Nanobody variants against a peptidase M41 domain-containing protein

The target was a peptidase M41 domain-containing protein from Enterobacteriaceae, or possibly one domain of it.

Target sequence: MCIHLNLMIFTKIIRGFISAKHEAGHWITGWILEKASKDLVIATTNNGDSYCERNPHPDFVDLEQINSHLGNRIINLLSGAKSESLVCGEFNNEIYIHLIGDYKGAWPDYFMASELFRYYYRSLNPSCRKSFDEEWNLITKKTEEIIKQHELFINSVANEAIRRISGEQSLINFSQADMLNILENHSKGSLTECH

The site spanned several helices and their neighbouring loops, and the binder was a 123-residue nanobody.

Starting sequence: EVQLLESGGGEVQPGGSLRLSCAASGFTVRKHFMSWYRQAPGKQREWVSIILLTLLTVYAESVKGRFTISRDNAKNTLYLQMSSLRAEDTAVYYCARLVSDNDGRKIDLAVYWGQGTLVTVKP

The two are predicted to dock like this:
């Protein structure tokens, strides 16, 4: 058995674990908020892409529907990095800030969330909306609440992705049914060892 | 300021058992990917085992079923329980903390190493 093969499997484990936590965060917020999440794909090498498949964006008939969907999309976009930053029931802000930095793994999500938030904020009723920063913090807190409430689910997805790693495959696929089964079995909680 | 101090190595007969310890300071082991590596004389360092942030443990094929990685959060210590030892397990064993840097769509790993502890399996 070649030393290079052993190192390759190790790299797949780390990349797979990190990517699975990220995408599971997108999956759970998309599901909880809009039942929009479908299949999940985890790339275990740098030559593939991880993603959470979702239903097409809905048609809107009024401003209230647009506002609701924008808020949910912003939460969903913030969820990947928040999921990666959650360790043992605690959000590590230094990890989060690093992930959303220029050219880092969560920057495209954060940039899009920030741009969508500009429209979201302006679509709120000016007479009763809070300040820009206060409304942003409300969305962030809701994101953290959902992610923390489902930490066990997120970690179970990551563990299952690792259990599925093989020497030849670079992509690990979870059907929506797979994801729903994991959710049913691990809907809430945090890791017991961390306590 | 990160320090990893391995201990517990020694000489053992084939089929014997040893428990390696890695005392960590300057960080909290429960919040990081922790792993064991080994380096046999004249060979490159190879991965042995990892404990993930979710407590899932993963092993190199050559040690599955014989080695068990664990940690004691209260003592901030990582362990490797080795059993059914073979001559080919003779190596210096290193404790490692991994640091990931997600730079765009690439994940780069940096590793903090201990000084190692020697395990010799002799007939």
């Amino acid at each position: 058995m070649c030393i290079h093969l052993n190192l390759m499997i190790f790299t797949k484990i780390i990349r797979g674990f990190i990517s699975a936590k990220h995408e599971a965060g997108h999956w759970i917020t998309g599901w909880i908020l809009e039942k929009a999440s479908k299949d999940l794909v985890i790339a275990t090498t740098n030559n593939g892409d991880s993603y959470c498949e979702r239903n097409p964006h809905p048609d809107f008939v009024d401003l209230e529907q647009i506002n609701s969907h924008l808020g949910n999309r912003i939460i969903n976009l913030l969820s990947g990095a928040k999921s990666e930053s959650l360790v043992c029931g605690e959000f590590n802000n230094e990890i989060y800030i690093h992930l959303i930095g220029d050219y880092k793994g969560a920057w495209p999500d954060y940039f899009m969330a920030s741009e969508l938030f500009r429209y979201y904020y302006r679509s709120l009723n000016p007479s009763c909306r809070k300040s820009f920063d206060e409304e942003w913090n409300l969305i962030t807190k809701k994101t953290e609440e959902i992610i923390k409430q489902h930490e066990l689910f997120i970690n179970s997805v990551a563990n299952e992705a690792i259990r599925r790693i093989s020497g030849e495959q670079s992509l690990i696929n979870f059907s929506q049914a797979d994801m729903l089964n994991i959710l049913e079995n691990h809907s809430k909680g945090s890791l017991t060892e961390c306590h | 300021e990160v320090q990893l101090l391995e201990s517990g190595g020694g000489e053992v007969q084939p089929g014997g058992s040893l428990r390696l310890s890695c005392a960590a300071s300057g960080f909290t082991v429960r919040k990081h990917f922790m792993s064991w590596y080994r380096q046999a004389p004249g060979k490159q360092r190879e991965w042995v085992s990892i404990i993930l942030l979710t407590l899932l443990t993963v092993y190199a094929e050559s040690v599955k079923g014989r080695f068990t990685i664990s940690r004691d959060n209260a003592k901030n210590t990582l362990y490797l329980q080795m059993s059914s030892l073979r001559a080919e397990d003779t190596a210096v064993y290193y404790c490692a903390r991994l640091v990931s840097d997600n730079d765009g769509r690439k994940i780069d790993l940096a590793v903090y190493w201990g000084q190692g502890t020697l395990v010799t399996v002799k007939p």

Residues are numbered sequentially along each chain, not by an antibody scheme. All structures and outcomes here were computed, and none was measured. Each step altered the incumbent, the best design up to that point.

The first step was I50D/I107D. Ile50 in CDR2 had rested on target Phe10, and Ile107 in CDR3 on target Arg15. Relative to the starting design, predicted binding deteriorated sharply, and no reliable pose emerged. Burying charge in place of hydrophobic packing was probably costly, though neither replacement was tested alone.

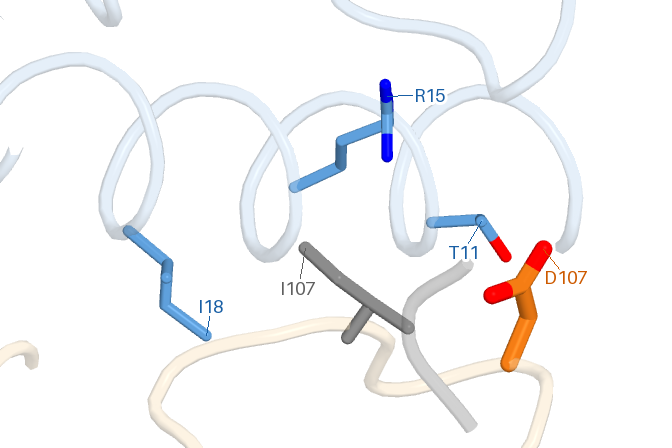
I107D is laid onto the earlier pose, with the old side chain gray, the new one orange, and target Thr11, Arg15 and Ile18 blue. Only one of the repeated predictions is pictured each time, with dashes for its possible hydrogen bonds; only those that persist from model to model count as bonds in the text.

In V58I/N102H, CDR2 Val58 had touched target Ile13, while CDR3 Asn102 had shared a backbone hydrogen bond with target Gly105. The pair was classed as strongly reducing predicted affinity. The nanobody could not be placed with confidence, leaving no contacts to explain why.

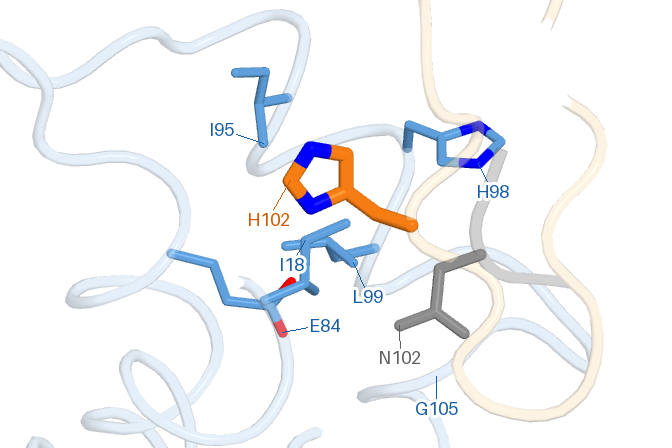
N102H is shown with target Ile18, Glu84, His98, Leu99 and Gly105.

L52Y replaced a CDR2 leucine that sat among target Ile13, Phe17 and Ile162. This variant was expected to bind far less tightly than the incumbent. Its pose was uncertain, and the likely cause was that a bulky ring with a polar tip did not fit this hydrophobic cluster.

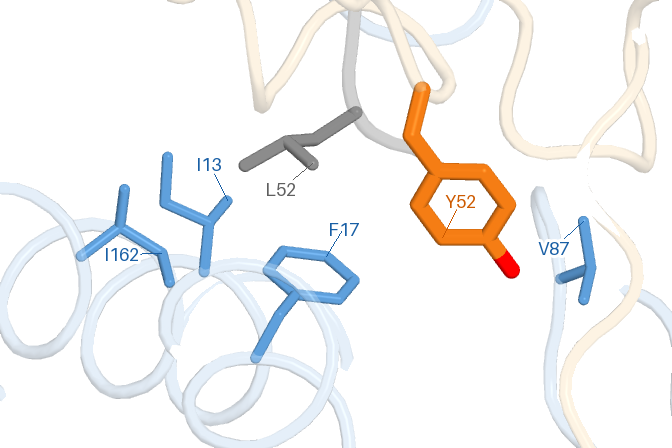
L52Y is shown with target Ile13, Phe17, Val87 and Ile162.

K31D reversed the charge of a CDR1 lysine that had formed a salt bridge with target Glu90. Predicted binding improved, and the variant became the incumbent. Asp31 hydrogen-bonded to target Asn92, and binder Leu98 reached target Ile14, while the Gln44 and Leu55 contacts with target Ile3 and Glu193 lapsed. Exposed salt bridges often contribute little, and a short hydrogen-bond acceptor may have suited this loop better.

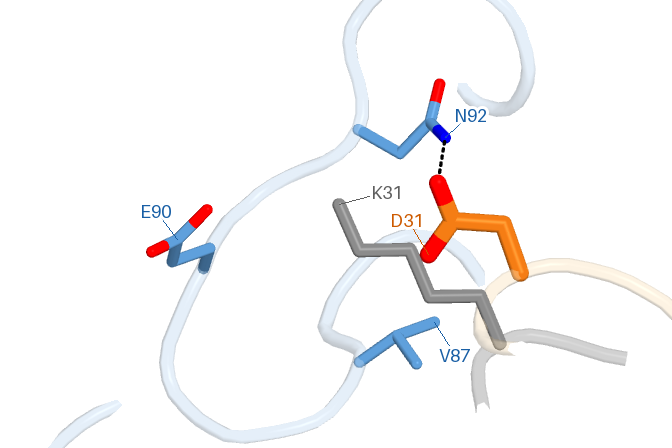
K31D is shown with target Val87, Glu90 and Asn92.

Next came L56I/D103F. CDR2 Leu56 had lain against target Asn159 and Ile162, and CDR3 Asp103 had only grazed target Tyr103, Lys104 and Gly105. The prediction classed the pair as strongly affinity-reducing and gave no dependable pose. Either the altered branching or the new aromatic ring could have been responsible.

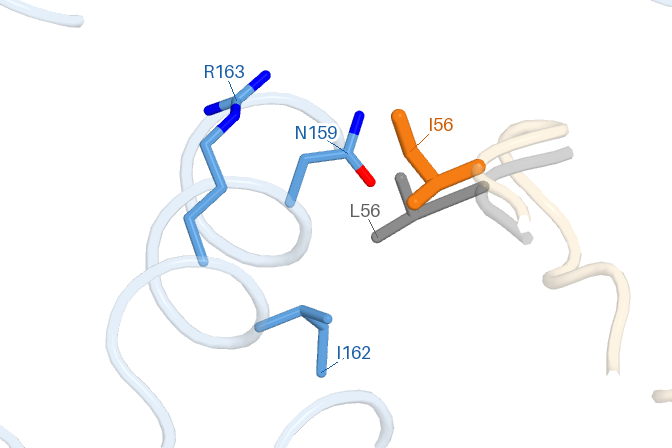
L56I is shown with target Asn159, Ile162 and Arg163.

D101E lengthened a CDR3 aspartate that had a hydrogen bond to target His98 and a salt bridge to target Lys104. The variant was expected to bind about as tightly as the incumbent and was not kept. Glu101 found no lasting partner, and binder Leu98 left target Ile14, suggesting that these contacts added little in this design.

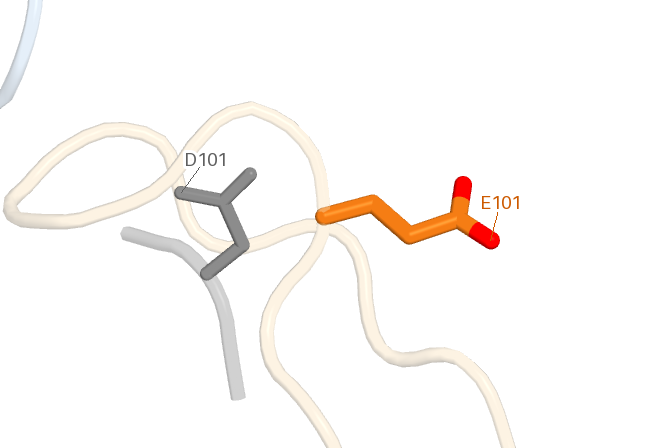
D101E is shown with the old binder laid onto the new pose and no target residue near enough to draw.

K106D replaced a CDR3 lysine that leaned on target Asn46. Predicted binding was essentially unchanged, so the incumbent stayed. Asp106 hydrogen-bonded to that asparagine, and binder Gln44 and Arg105 gained contacts, but binder Tyr37, Trp47 and Ile50 gave up interactions with target Phe10, Asn6 and Ile14, respectively. Gains and losses may have cancelled.

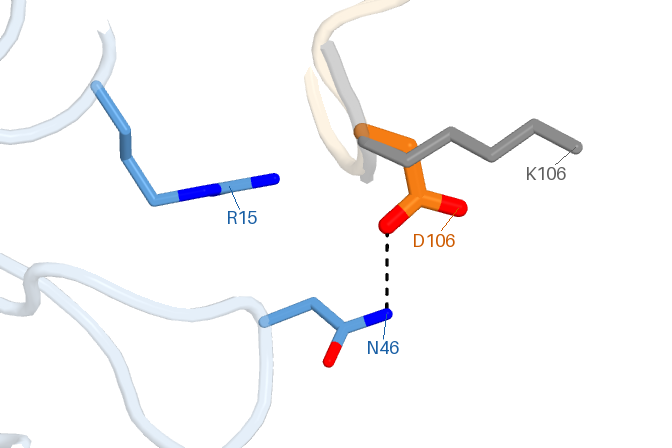
K106D is shown with target Arg15 and Asn46.

L98T shortened a CDR3 residue that had touched target Phe10 and Ile14. It was classed as greatly enhancing predicted affinity and joined K31D in the incumbent. Thr98 kept only the Ile14 contact, while binder Trp47, Leu53 and Leu109 gained target Ile9, Val87 and Thr11, respectively. The smaller side chain probably let the surrounding surface settle closer to the target.

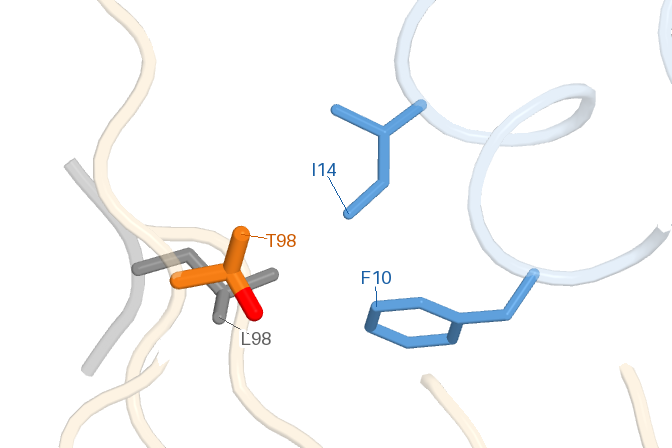
L98T is shown with target Phe10 and Ile14.

L53I/L56Q altered CDR2, where Leu53 had contacted target Phe17 and Val87, and Leu56 target Asn159 and Ile162. Relative to the incumbent, computed binding deteriorated greatly. Both positions kept their partners, and Gln56 added a hydrogen bond to the backbone of target Asn159, though binder Ile50 lost target Phe10. These shifts did not readily explain so large a drop.

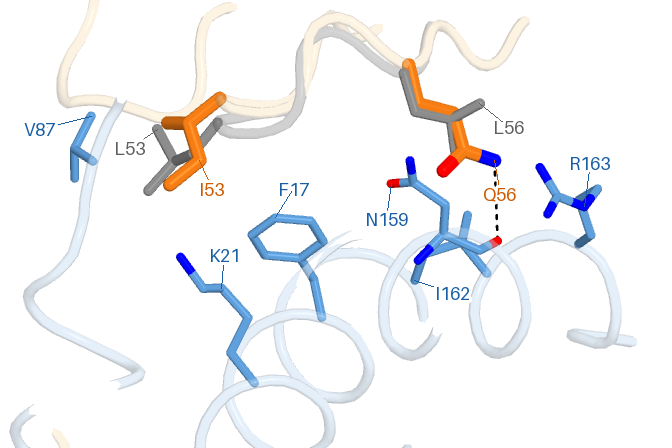
L53I/L56Q is shown with target Phe17, Val87, Asn159 and Ile162.

S35W enlarged a CDR1 serine that had just brushed target Phe10. The replacement was predicted to be strongly affinity-reducing. Trp35 packed against that ring and binder Arg105 reached target Gly105, but binder Trp47 lost its hydrogen bond to target Asn6 and its contact with target Ile13, and binder Leu53 left target Val87. The indole may have wedged the surfaces apart.

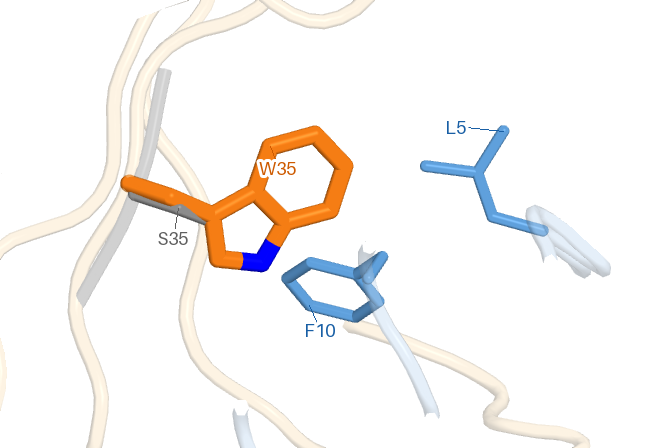
S35W is shown with target Leu5 and Phe10.

L56F put a ring where the CDR2 leucine met target Asn159 and Ile162. Taken alone, it was expected to leave binding about as tight, and it was not carried forward. Phe56 kept both partners and added target Arg163, so the position seemed to accept a larger hydrophobic group without rewarding it.

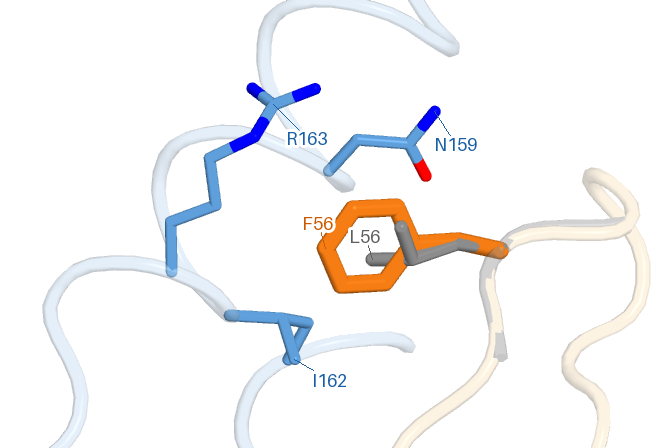
L56F is shown with target Asn159, Ile162 and Arg163.

In R30S/L55G, CDR1 Arg30 had touched target Cys88 and formed a salt bridge with target Glu90, while CDR2 Leu55 had rested on target Cys194. Modelled binding deteriorated. Ser30 and Gly55 scarcely reached target Val87 and His195, respectively, and binder Asp31 and Leu53 lost target Asn92 and Val87. Trimming both side chains probably loosened the rim of the interface.

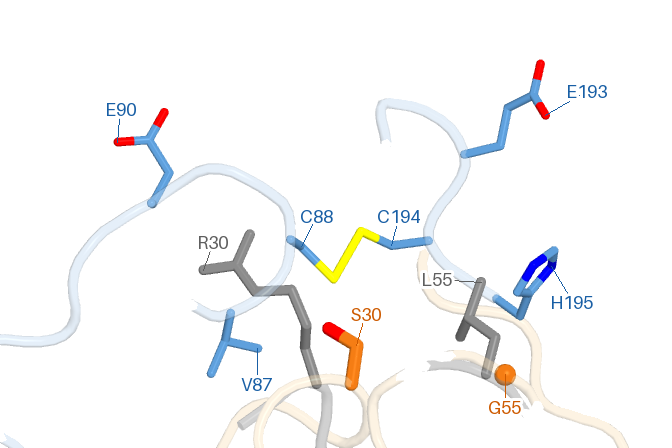
R30S/L55G is shown with target Val87, Cys88, Glu90, Cys194 and His195.

T98Y replaced the CDR3 threonine lying against target Ile14. It was classed as sharply reducing predicted affinity. Tyr98 touched target Phe10 and Ile14, and binder Trp113 reached target Ile3, but binder Trp47 lost target Asn6 and binder Ile50 lost target Phe10. Together with L98T, this suggested that bulk here kept neighbouring residues from seating properly.

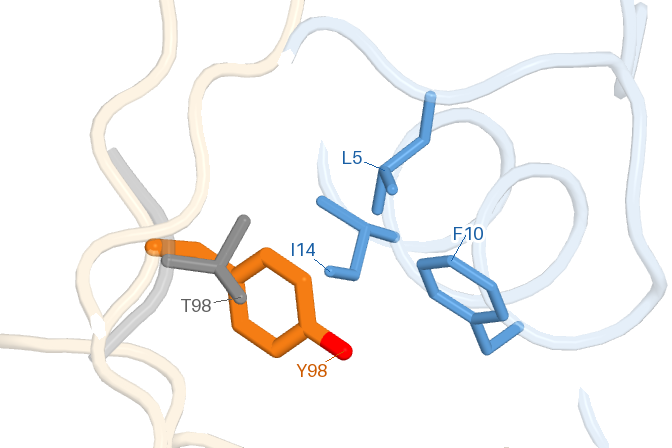
T98Y is shown with target Leu5, Phe10 and Ile14.

N102E/A110T changed CDR3, where Asn102 had packed against target Gly105 and hydrogen-bonded to it backbone to backbone, and Ala110 had no stable target contact. The variant was expected to bind more tightly and became the incumbent. Glu102 kept the backbone bond and added packing with target Ile18 and Leu99, despite the like charge of target Glu84 nearby. Binder Gly104 gained a backbone bond with target Tyr103, and binder Leu109 reached target Arg15. Better seating of the loop was a plausible cause. Thr110 made no steady contact, but an indirect contribution could not be excluded.

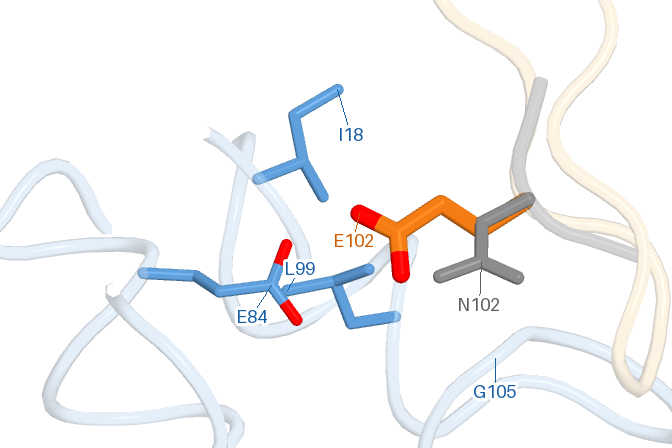
N102E is shown with target Ile18, Glu84, Leu99 and Gly105.

L109D replaced a CDR3 leucine that covered target Thr11, Ile14 and Arg15. Relative to the incumbent, predicted binding deteriorated severely. Asp109 held no stable contact, and binder Leu53, Thr98 and Glu102 lost target Val87, Ile14 and Ile18, respectively. This spot apparently needed nonpolar packing more than a charge to complement the arginine.

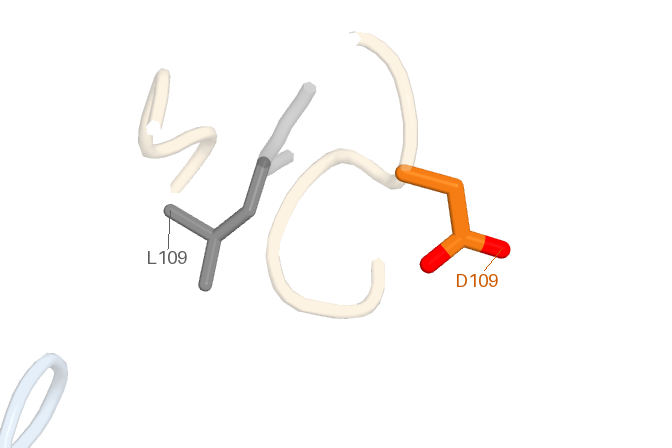
L109D is shown with the old binder laid onto the new pose and no target residue within drawing range.

The best design overall was K31D/L98T/N102E/A110T. It had a confidently modelled interface and was predicted to bind far better than the start.

Final sequence: EVQLLESGGGEVQPGGSLRLSCAASGFTVRDHFMSWYRQAPGKQREWVSIILLTLLTVYAESVKGRFTISRDNAKNTLYLQMSSLRAEDTAVYYCARTVSDEDGRKIDLTVYWGQGTLVTVKP

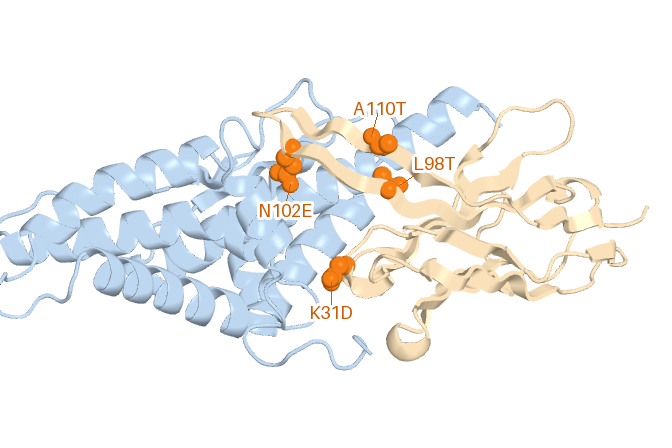
The final complex shows the target in pale blue, the binder in pale orange, and side chains that differ from the start as orange spheres.

The predictions favored a close hydrophobic fit over target Phe10, Ile13, Ile14, Phe17 and Ile18, supplied by binder Phe33, framework Tyr37 and Trp47, and the aliphatic Ile50, Leu52, Leu53, Val58, Ile107 and Leu109. Within that surface they preferred small residues at binder positions 35 and 98 and leucine over tyrosine at 52, while 56 accepted leucine or phenylalanine. Around it they favored Asp31 facing target Asn92, retention of the Arg30 and Leu55 pair, and Glu102 with Thr110 in a CDR3 whose backbone bonded to target Tyr103 and Gly105. Binder positions 101 and 106 tolerated the acidic replacements tried. The predictions disfavored aromatic bulk at 35, 52 and 98, and aspartate at 109 or at 50 and 107 together.